The target is the putative N-acetyltransferase YjcF from Pseudomonadota.

Target sequence: MNAARPAVEVSVVRTLDQLPQIYALRGIVYMGEQDCPFEEEFDGNDLSGATHLVARIGREPVGAIRIRWFAGFAKLERAAVLRRYRESGVAHALWSASAAIAARKGYRFVLGHIEPRLLGFWERCAGFRLREGRPPFRFSDRDYVEVIAELPACADAVTLNAPPLVLLRPEGAWDVAGVLDDSVARDARVRGAA

Starting minibinder sequence: MTLKEIFKLLEDKQFEKVRKSMPKVSEAISREKSKYINDPEKQRYLFLLEILVIIFSEYPEYLTEEQKEKLLKIMREVQKIFSS

Predicted structure:
Amino acid sequence: MNAARPAVEVSVVRTLDQLPQIYALRGIVYMGEQDCPFEEEFDGNDLSGATHLVARIGREPVGAIRIRWFAGFAKLERAAVLRRYRESGVAHALWSASAAIAARKGYRFVLGHIEPRLLGFWERCAGFRLREGRPPFRFSDRDYVEVIAELPACADAVTLNAPPLVLLRPEGAWDVAGVLDDSVARDARVRGAA
Amino acid sequence: MTLKEIFKLLEDKQFEKVRKSMPKVSEAISREKSKYINDPEKQRYLFLLEILVIIFSEYPEYLTEEQKEKLLKIMREVQKIFSS
């Protein structure tokens, strides 16, 4: 263990009680640093079709990202890392976990919209490249460019032909038996004893 | 505890007191949400107040003085909506 640098742990937000923490981290970065109006920060995209990731150092949440899922690509949005931890590998950890989930869902492309000043950072962090033929644009008083990363094909992607119990498992935890798997074993024991 | 008391604590930057009083703060906001169940605008501002309370109570050491003032400016917009 490197005692001078604490590990970054990333997890999928799976319960409603975790969401206020995500919103607080985004509020600090987007409302407190970037002057985003709250009506634009909370844009209606947090519940429908979104996966939220939280990054922790120790027990402390220090970063978050939102993933939205489209036909043929995943879109990373609302990356927020507390200023103190921006040189601590948190953004890379959030990217790596996002990419792993996208690949396991069979996605080959991840899209982002970033401020131009951050292009070098995201190229190094995630391998994002400026997407050819896509014009810059503005929203919330800031300029954005479109970037894209290609993911390698995932041989064990969760596809239409995945076993039913795998499909029932929580987002990102497809290789670990869940509570519904346990319910099958419980039911088999009860029926066998009868 | 009342919304007026919550606004006062935040304005005076008594963030540790907010943190220690979080059950009462949460209950006060919840009562206001129930009072305004059919008022979508006030529901949105009460949601924003919940986020601000979490930011100031759990992350005060991560905020510069400039960031604190920007977020307090937002808190004052919430305060105007509830006029008292």

No experiment stands behind the structures or binding outcomes described here; all are computed predictions.

After the substitution F47Y, the binder likely binds more loosely than the starting design, which serves as the reference until a variant improves on it. F47, in the binder's third helix, rests against target Y23 and F42, whereas Y47 keeps no steady contact. The added hydroxyl may be hard to accommodate in this aromatic patch.

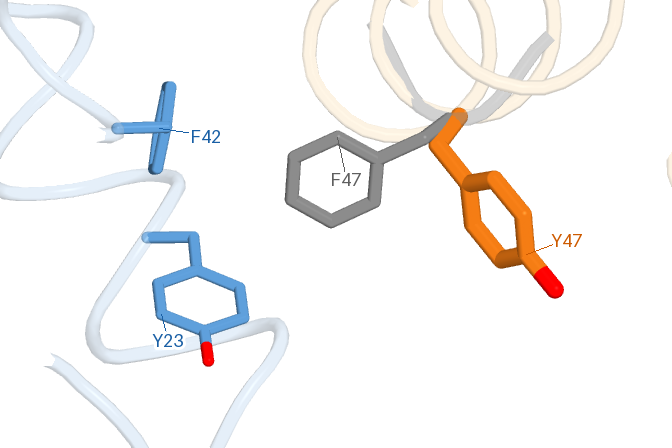
F47Y is shown with the old side chain in gray, the new one in orange, and target Y23 and F42 in blue. These views use one predicted model apiece and draw its polar contacts as dashes; the text goes by what most predictions agree on, which may be fewer bonds.

The next step, Y59I, probably makes a far worse binder. Y59 lies against target Q21, L25, I28 and L82, and hydrogen-bonds to Q21 and the backbone of P61. With isoleucine, the binder cannot be placed reliably on the target. A short, branched side chain presumably fails to span the surface that the ring covers.

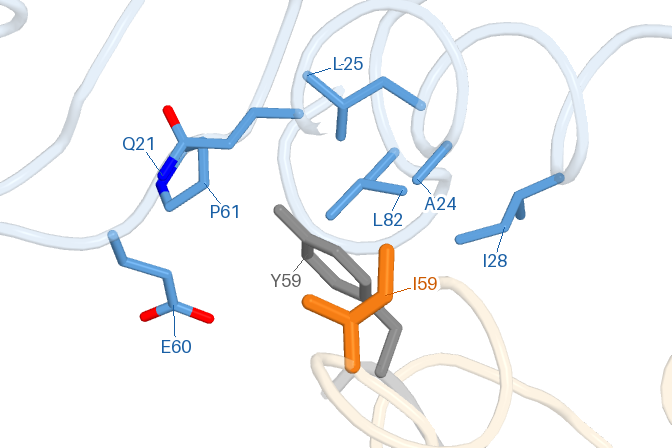
Y59I is shown among target Q21, L25, I28, P61 and L82.

Modeled next is L48H, which appears to impair binding. Leucine touches both M31 and F38 of the target, while histidine keeps only F38. Elsewhere, binder R44 loses contact with target F38, and binder E58 loses its hydrogen bond to target Q21. A polar ring seems a poor match for this nonpolar spot.

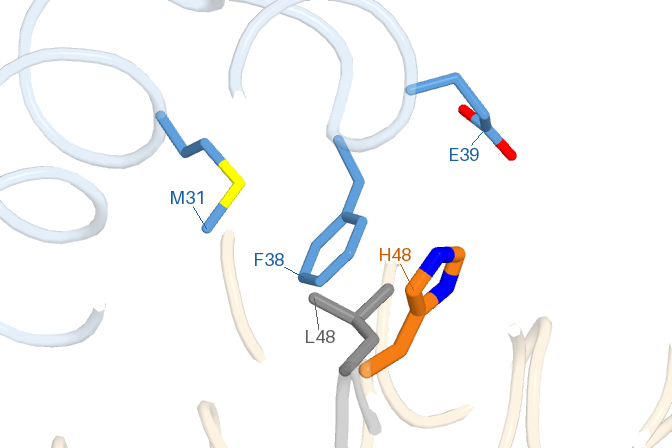
L48H is shown beside target M31, F38 and E39.

With R44K and E58L together, the binder is expected to show a large loss in affinity relative to the reference. K44 still meets target F38 and adds E39, but L58 has no steady partner, and binder positions 58 and 59 both lose their hydrogen bonds to target Q21. That loss may contribute, although the effects of the two substitutions cannot be separated.

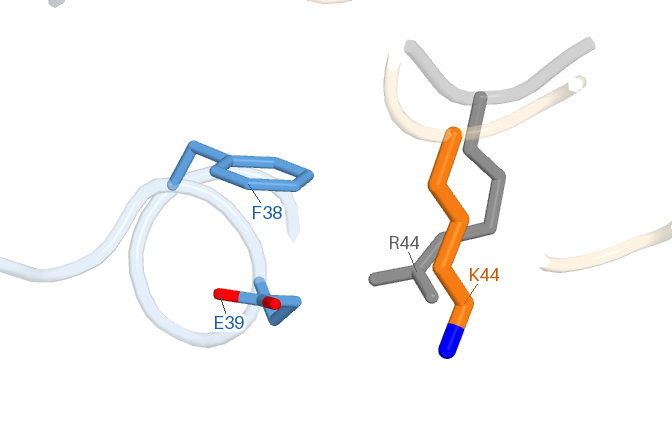
R44K is shown next to target F38 and E39.

Combining Y62F with L63S greatly weakens predicted binding. Y62 lies against target L82, R84 and Y85 and hydrogen-bonds to Y85; F62 keeps L82 but otherwise shifts to I28 and E60. S63 only grazes target I28, which the leucine covered. Binder I54, E58 and Y59 also lose interactions, suggesting that the pair disturbs the seating of the third helix.

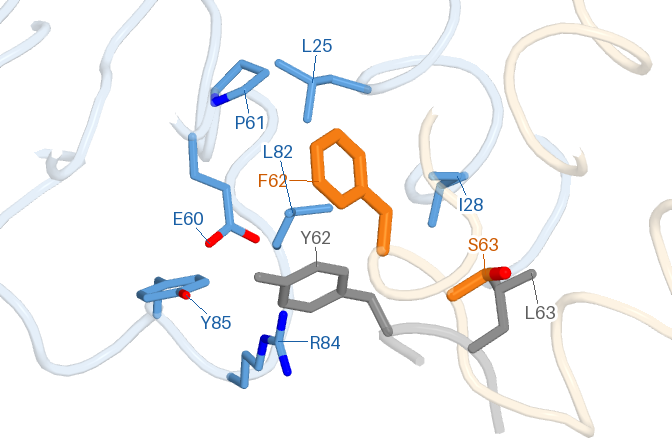
Y62F and L63S are shown with target I28, E60, L82, R84 and Y85.

The binder next receives Y45N and I55Y, and the predicted outcome is a steep decline. In the reference, Y45 only brushes target E39, while I55 fits against target A24, G27 and I28. The variant has no dependable bound arrangement. Alanine and glycine let helices approach closely, so tyrosine may be too bulky here, though Y45N could also contribute.

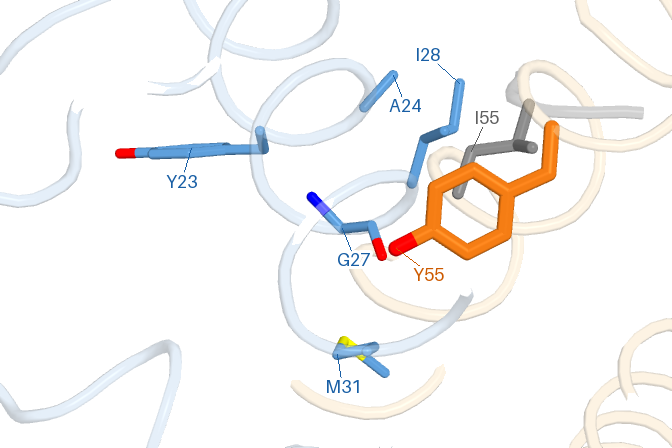
I55Y is shown against target Y23, A24, G27, I28 and M31.

After I55Y and E58I, the binder likely binds far more loosely. Again the model cannot settle on a complex. Isoleucine cannot supply the side-chain hydrogen bond that E58 makes to target Q21. Two poor variants now share I55Y, which supports the idea of crowding without isolating it.

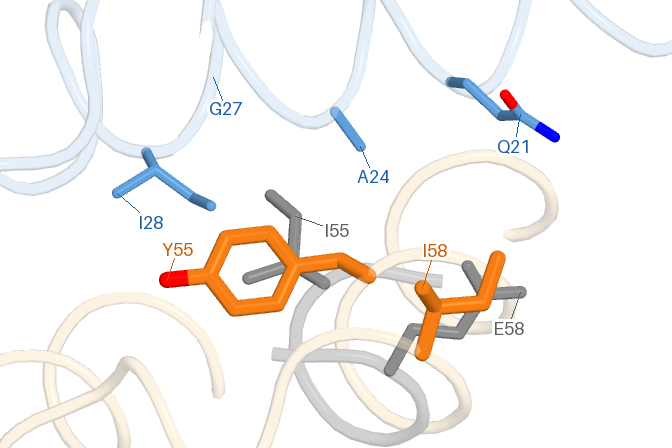
I55Y and E58I are shown with target Q21, A24, G27 and I28.

On its own, I55V probably gives a worse binder. Valine retains the contacts with target A24 and I28 but no longer reaches G27. It is only one carbon smaller than isoleucine, so the result suggests that filling the shallow hollow over the glycine matters.

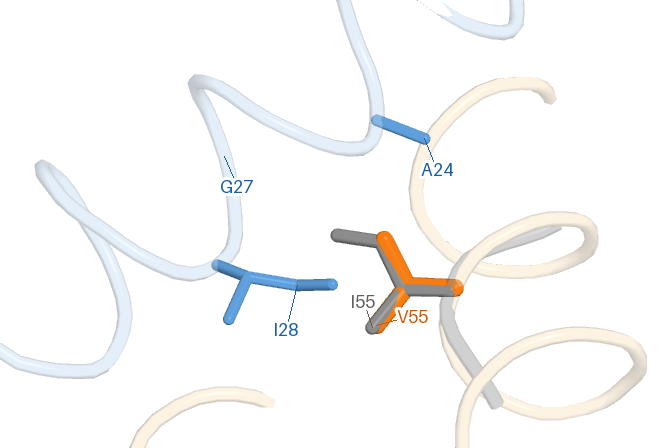
I55V is shown facing target A24, G27 and I28.

This step models E61W with K70V, and the pair appears to impair binding severely. E61 sits near the like-charged target E60, while K70, in the binder's fourth helix, forms a salt bridge with target D35. The variant yields no trustworthy placement. Any relief of repulsion seems outweighed by the loss of the lysine's charge, the bulk of tryptophan, or both.

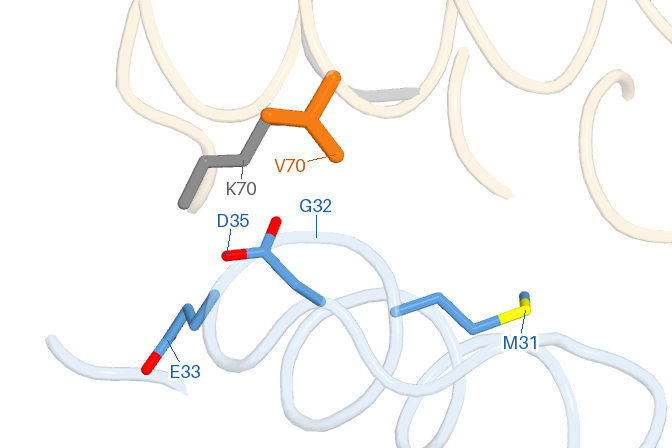
K70V is shown near target M31, G32, E33 and D35, with the variant laid onto the reference's pose.

With R44L, the binder is expected to lose affinity relative to the reference. Arginine and leucine both lean on target F38, so the contacts do not explain the difference. The starting design remains the reference.

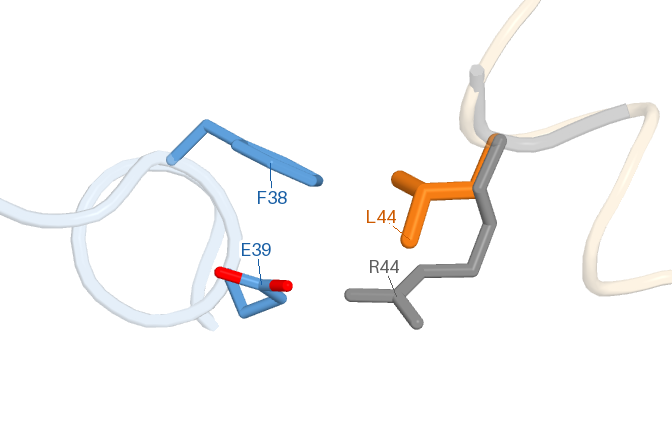
R44L is shown alongside target F38 and E39.

Pairing I54V with Y59F strengthens predicted binding. V54 keeps the isoleucine's contacts with target P20 and A24. F59 gives up the tyrosine's hydrogen bonds and settles against target A24, L25, I28 and P61, a nonpolar surface well suited to a plain aromatic ring. Read alongside Y59I, this suggests that the ring matters more than the hydroxyl, though neither substitution is tested alone. Both are carried forward in the new reference.

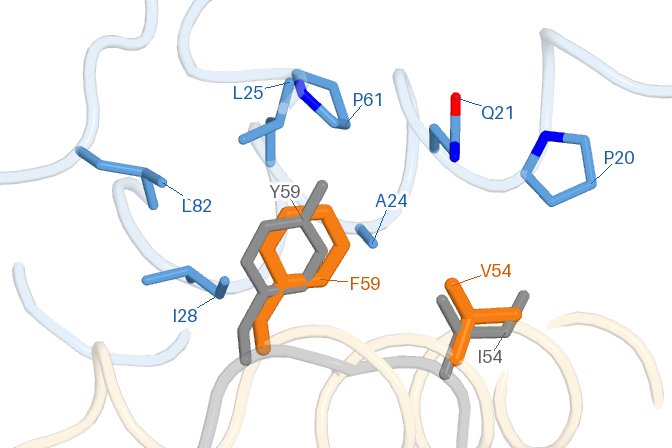
Y59F and I54V are shown with target P20, A24, L25, I28 and P61.

Two substitutions are made to this reference, E61V and Y62W, and the computed outcome is a sharp decline in binding. W62 touches the same target residues as the tyrosine: L82, R84 and Y85. E61 in the reference has a backbone hydrogen bond with target R84, whereas V61 makes no lasting contact. Valine's low helix propensity or the larger ring might distort the end of the helix.

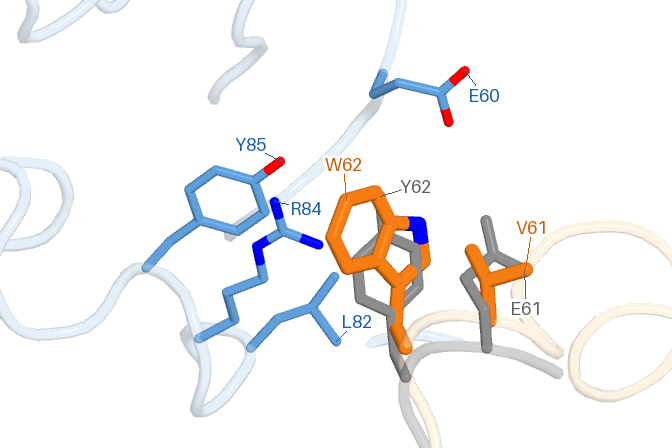
Y62W and E61V are shown near target E60, L82, R84 and Y85.

After F59V, the binder likely binds much more loosely. The ring that covered target A24, L25, I28 and P61 is gone, and no reliable complex emerges. As with isoleucine earlier, hydrophobicity alone seems insufficient at this position, which apparently needs the reach and flat face of an aromatic side chain.

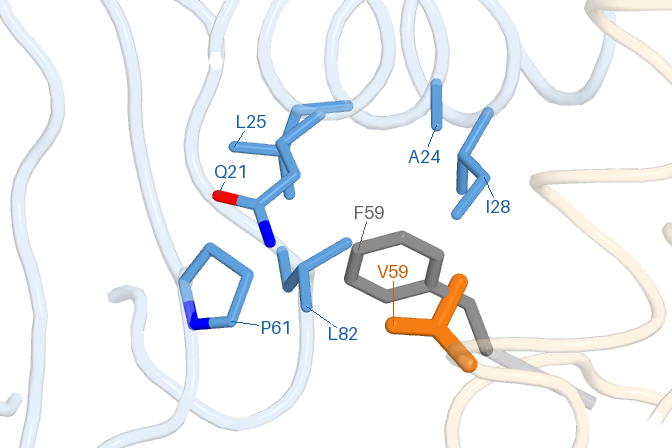
F59V is shown among target A24, L25, I28 and P61.

The substitution I55K probably produces a far worse binder. The model finds no convincing way to seat it on the target. In the isoleucine's place, lysine would bring a charge against target A24, G27 and I28, none of which can compensate for it, and that plausibly explains the result.

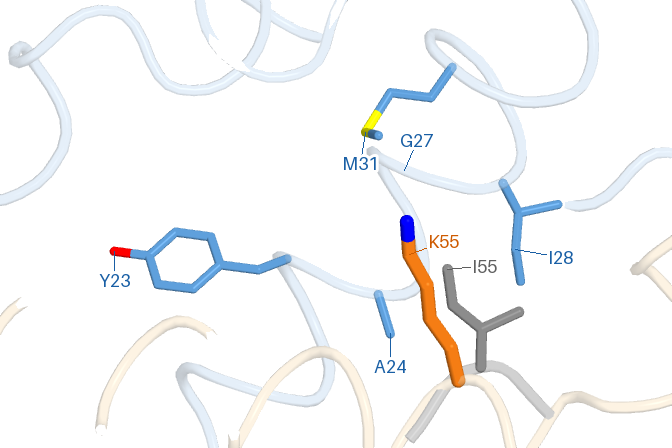
I55K is shown against target Y23, A24, G27, I28 and M31.

Here the modeled substitution is K70S, and it appears to impair binding. Lysine lies along target D35 and forms a salt bridge with it, while the short, neutral serine only skims G32 and D35. Because this substitution comes alone, it offers more direct evidence that the lysine's length and charge are useful.

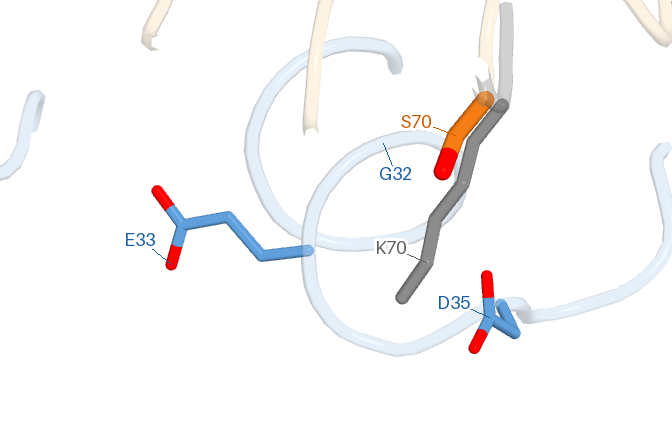
K70S is shown beside target G32, E33 and D35.

With I51G and E61D, a large loss in affinity is expected. I51 nestles against target Y23 and F42, but glycine makes only glancing contact, and D61 lacks the backbone hydrogen bond with target R84. Binder L48, E50 and K70 pick up interactions, while F59 loses target L25 and Q67 loses its hydrogen bond to target E33. Glycine could leave a cavity and loosen the helix, although its share of the loss is unknown.

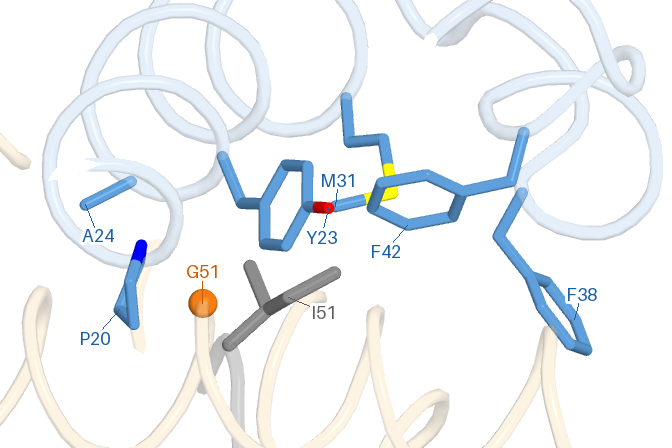
I51G is shown with target P20, Y23, A24 and F42.

Q67V strengthens predicted binding. In the reference, Q67 touches target E33 and hydrogen-bonds to it; valine forgoes that bond and sits against both G32 and E33. A compact nonpolar side chain may suit the exposed backbone around the glycine, while a surface hydrogen bond competing with water may be worth little. Q67V is carried forward into the reference.

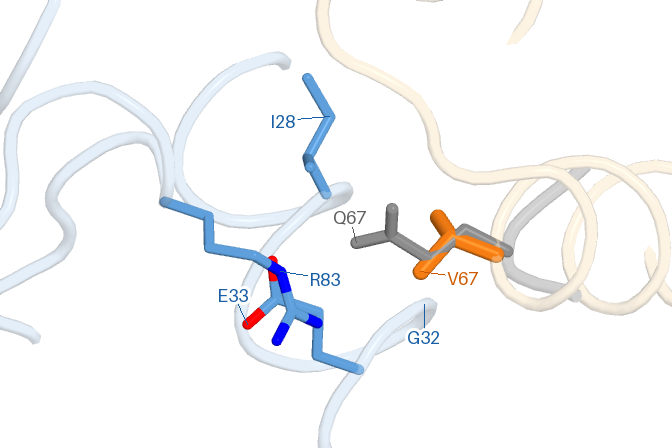
Q67V is shown near target I28, G32, E33 and R83.

The binder then takes F47M and I55A, and the predicted outcome is a decline. M47 preserves the phenylalanine's contacts with target Y23, F38 and F42, but A55 keeps only target I28, losing A24 and G27. Binder Y62 gains a hydrogen bond to target Y85, and binder L71 loses target M31. Underfilling at position 55 would agree with I55V, though methionine may carry a cost too.

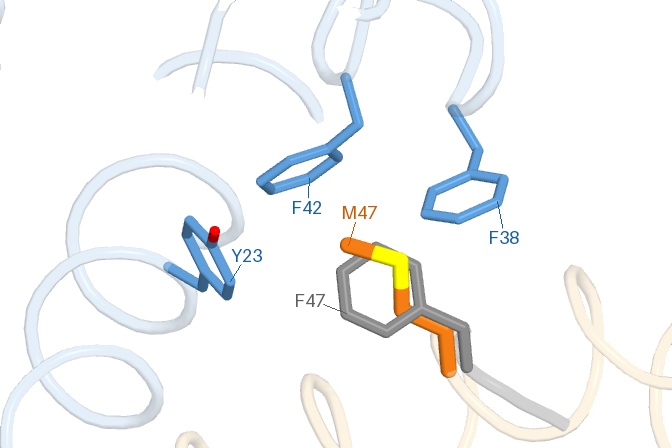
F47M is shown against target Y23, F38 and F42.

The best design overall carries I54V, Y59F and Q67V. Its interface is modeled with confidence, and it is predicted to bind far better than the start.

Final sequence: MTLKEIFKLLEDKQFEKVRKSMPKVSEAISREKSKYINDPEKQRYLFLLEILVVIFSEFPEYLTEEVKEKLLKIMREVQKIFSS

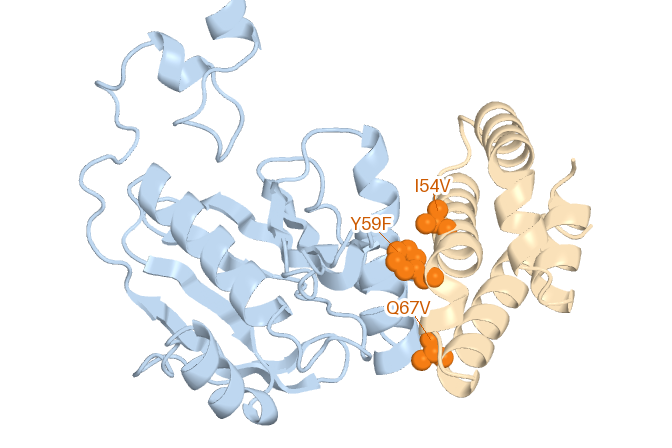
The whole final complex is shown with the target in pale blue, the binder in pale orange, and the side chains changed by I54V, Y59F and Q67V as orange spheres.

For this target, the predictions favor a closely fitted nonpolar face on the binder's third helix. F47, L48 and I51 cover the target patch formed by Y23, M31, F38 and F42. Binder position 55 does best with isoleucine against target A24, G27 and I28, and position 59 needs an aromatic ring, with phenylalanine favored when accompanied by V54. On the fourth helix, valine at 67 suits the surface at target G32 and E33.

Around that core, the predictions favor keeping binder R44, and K70 for its salt bridge with target D35. Binder E58, E61, Y62 and L63 also seem worth retaining, although, like I51, they are changed only in pairs. The changes to avoid are added polarity at 47 or 48, a smaller, charged or probably much bulkier residue at 55, and a short, branched one at 59. Hydrogen bonds need not all be preserved: both favored steps trade some for nonpolar contact.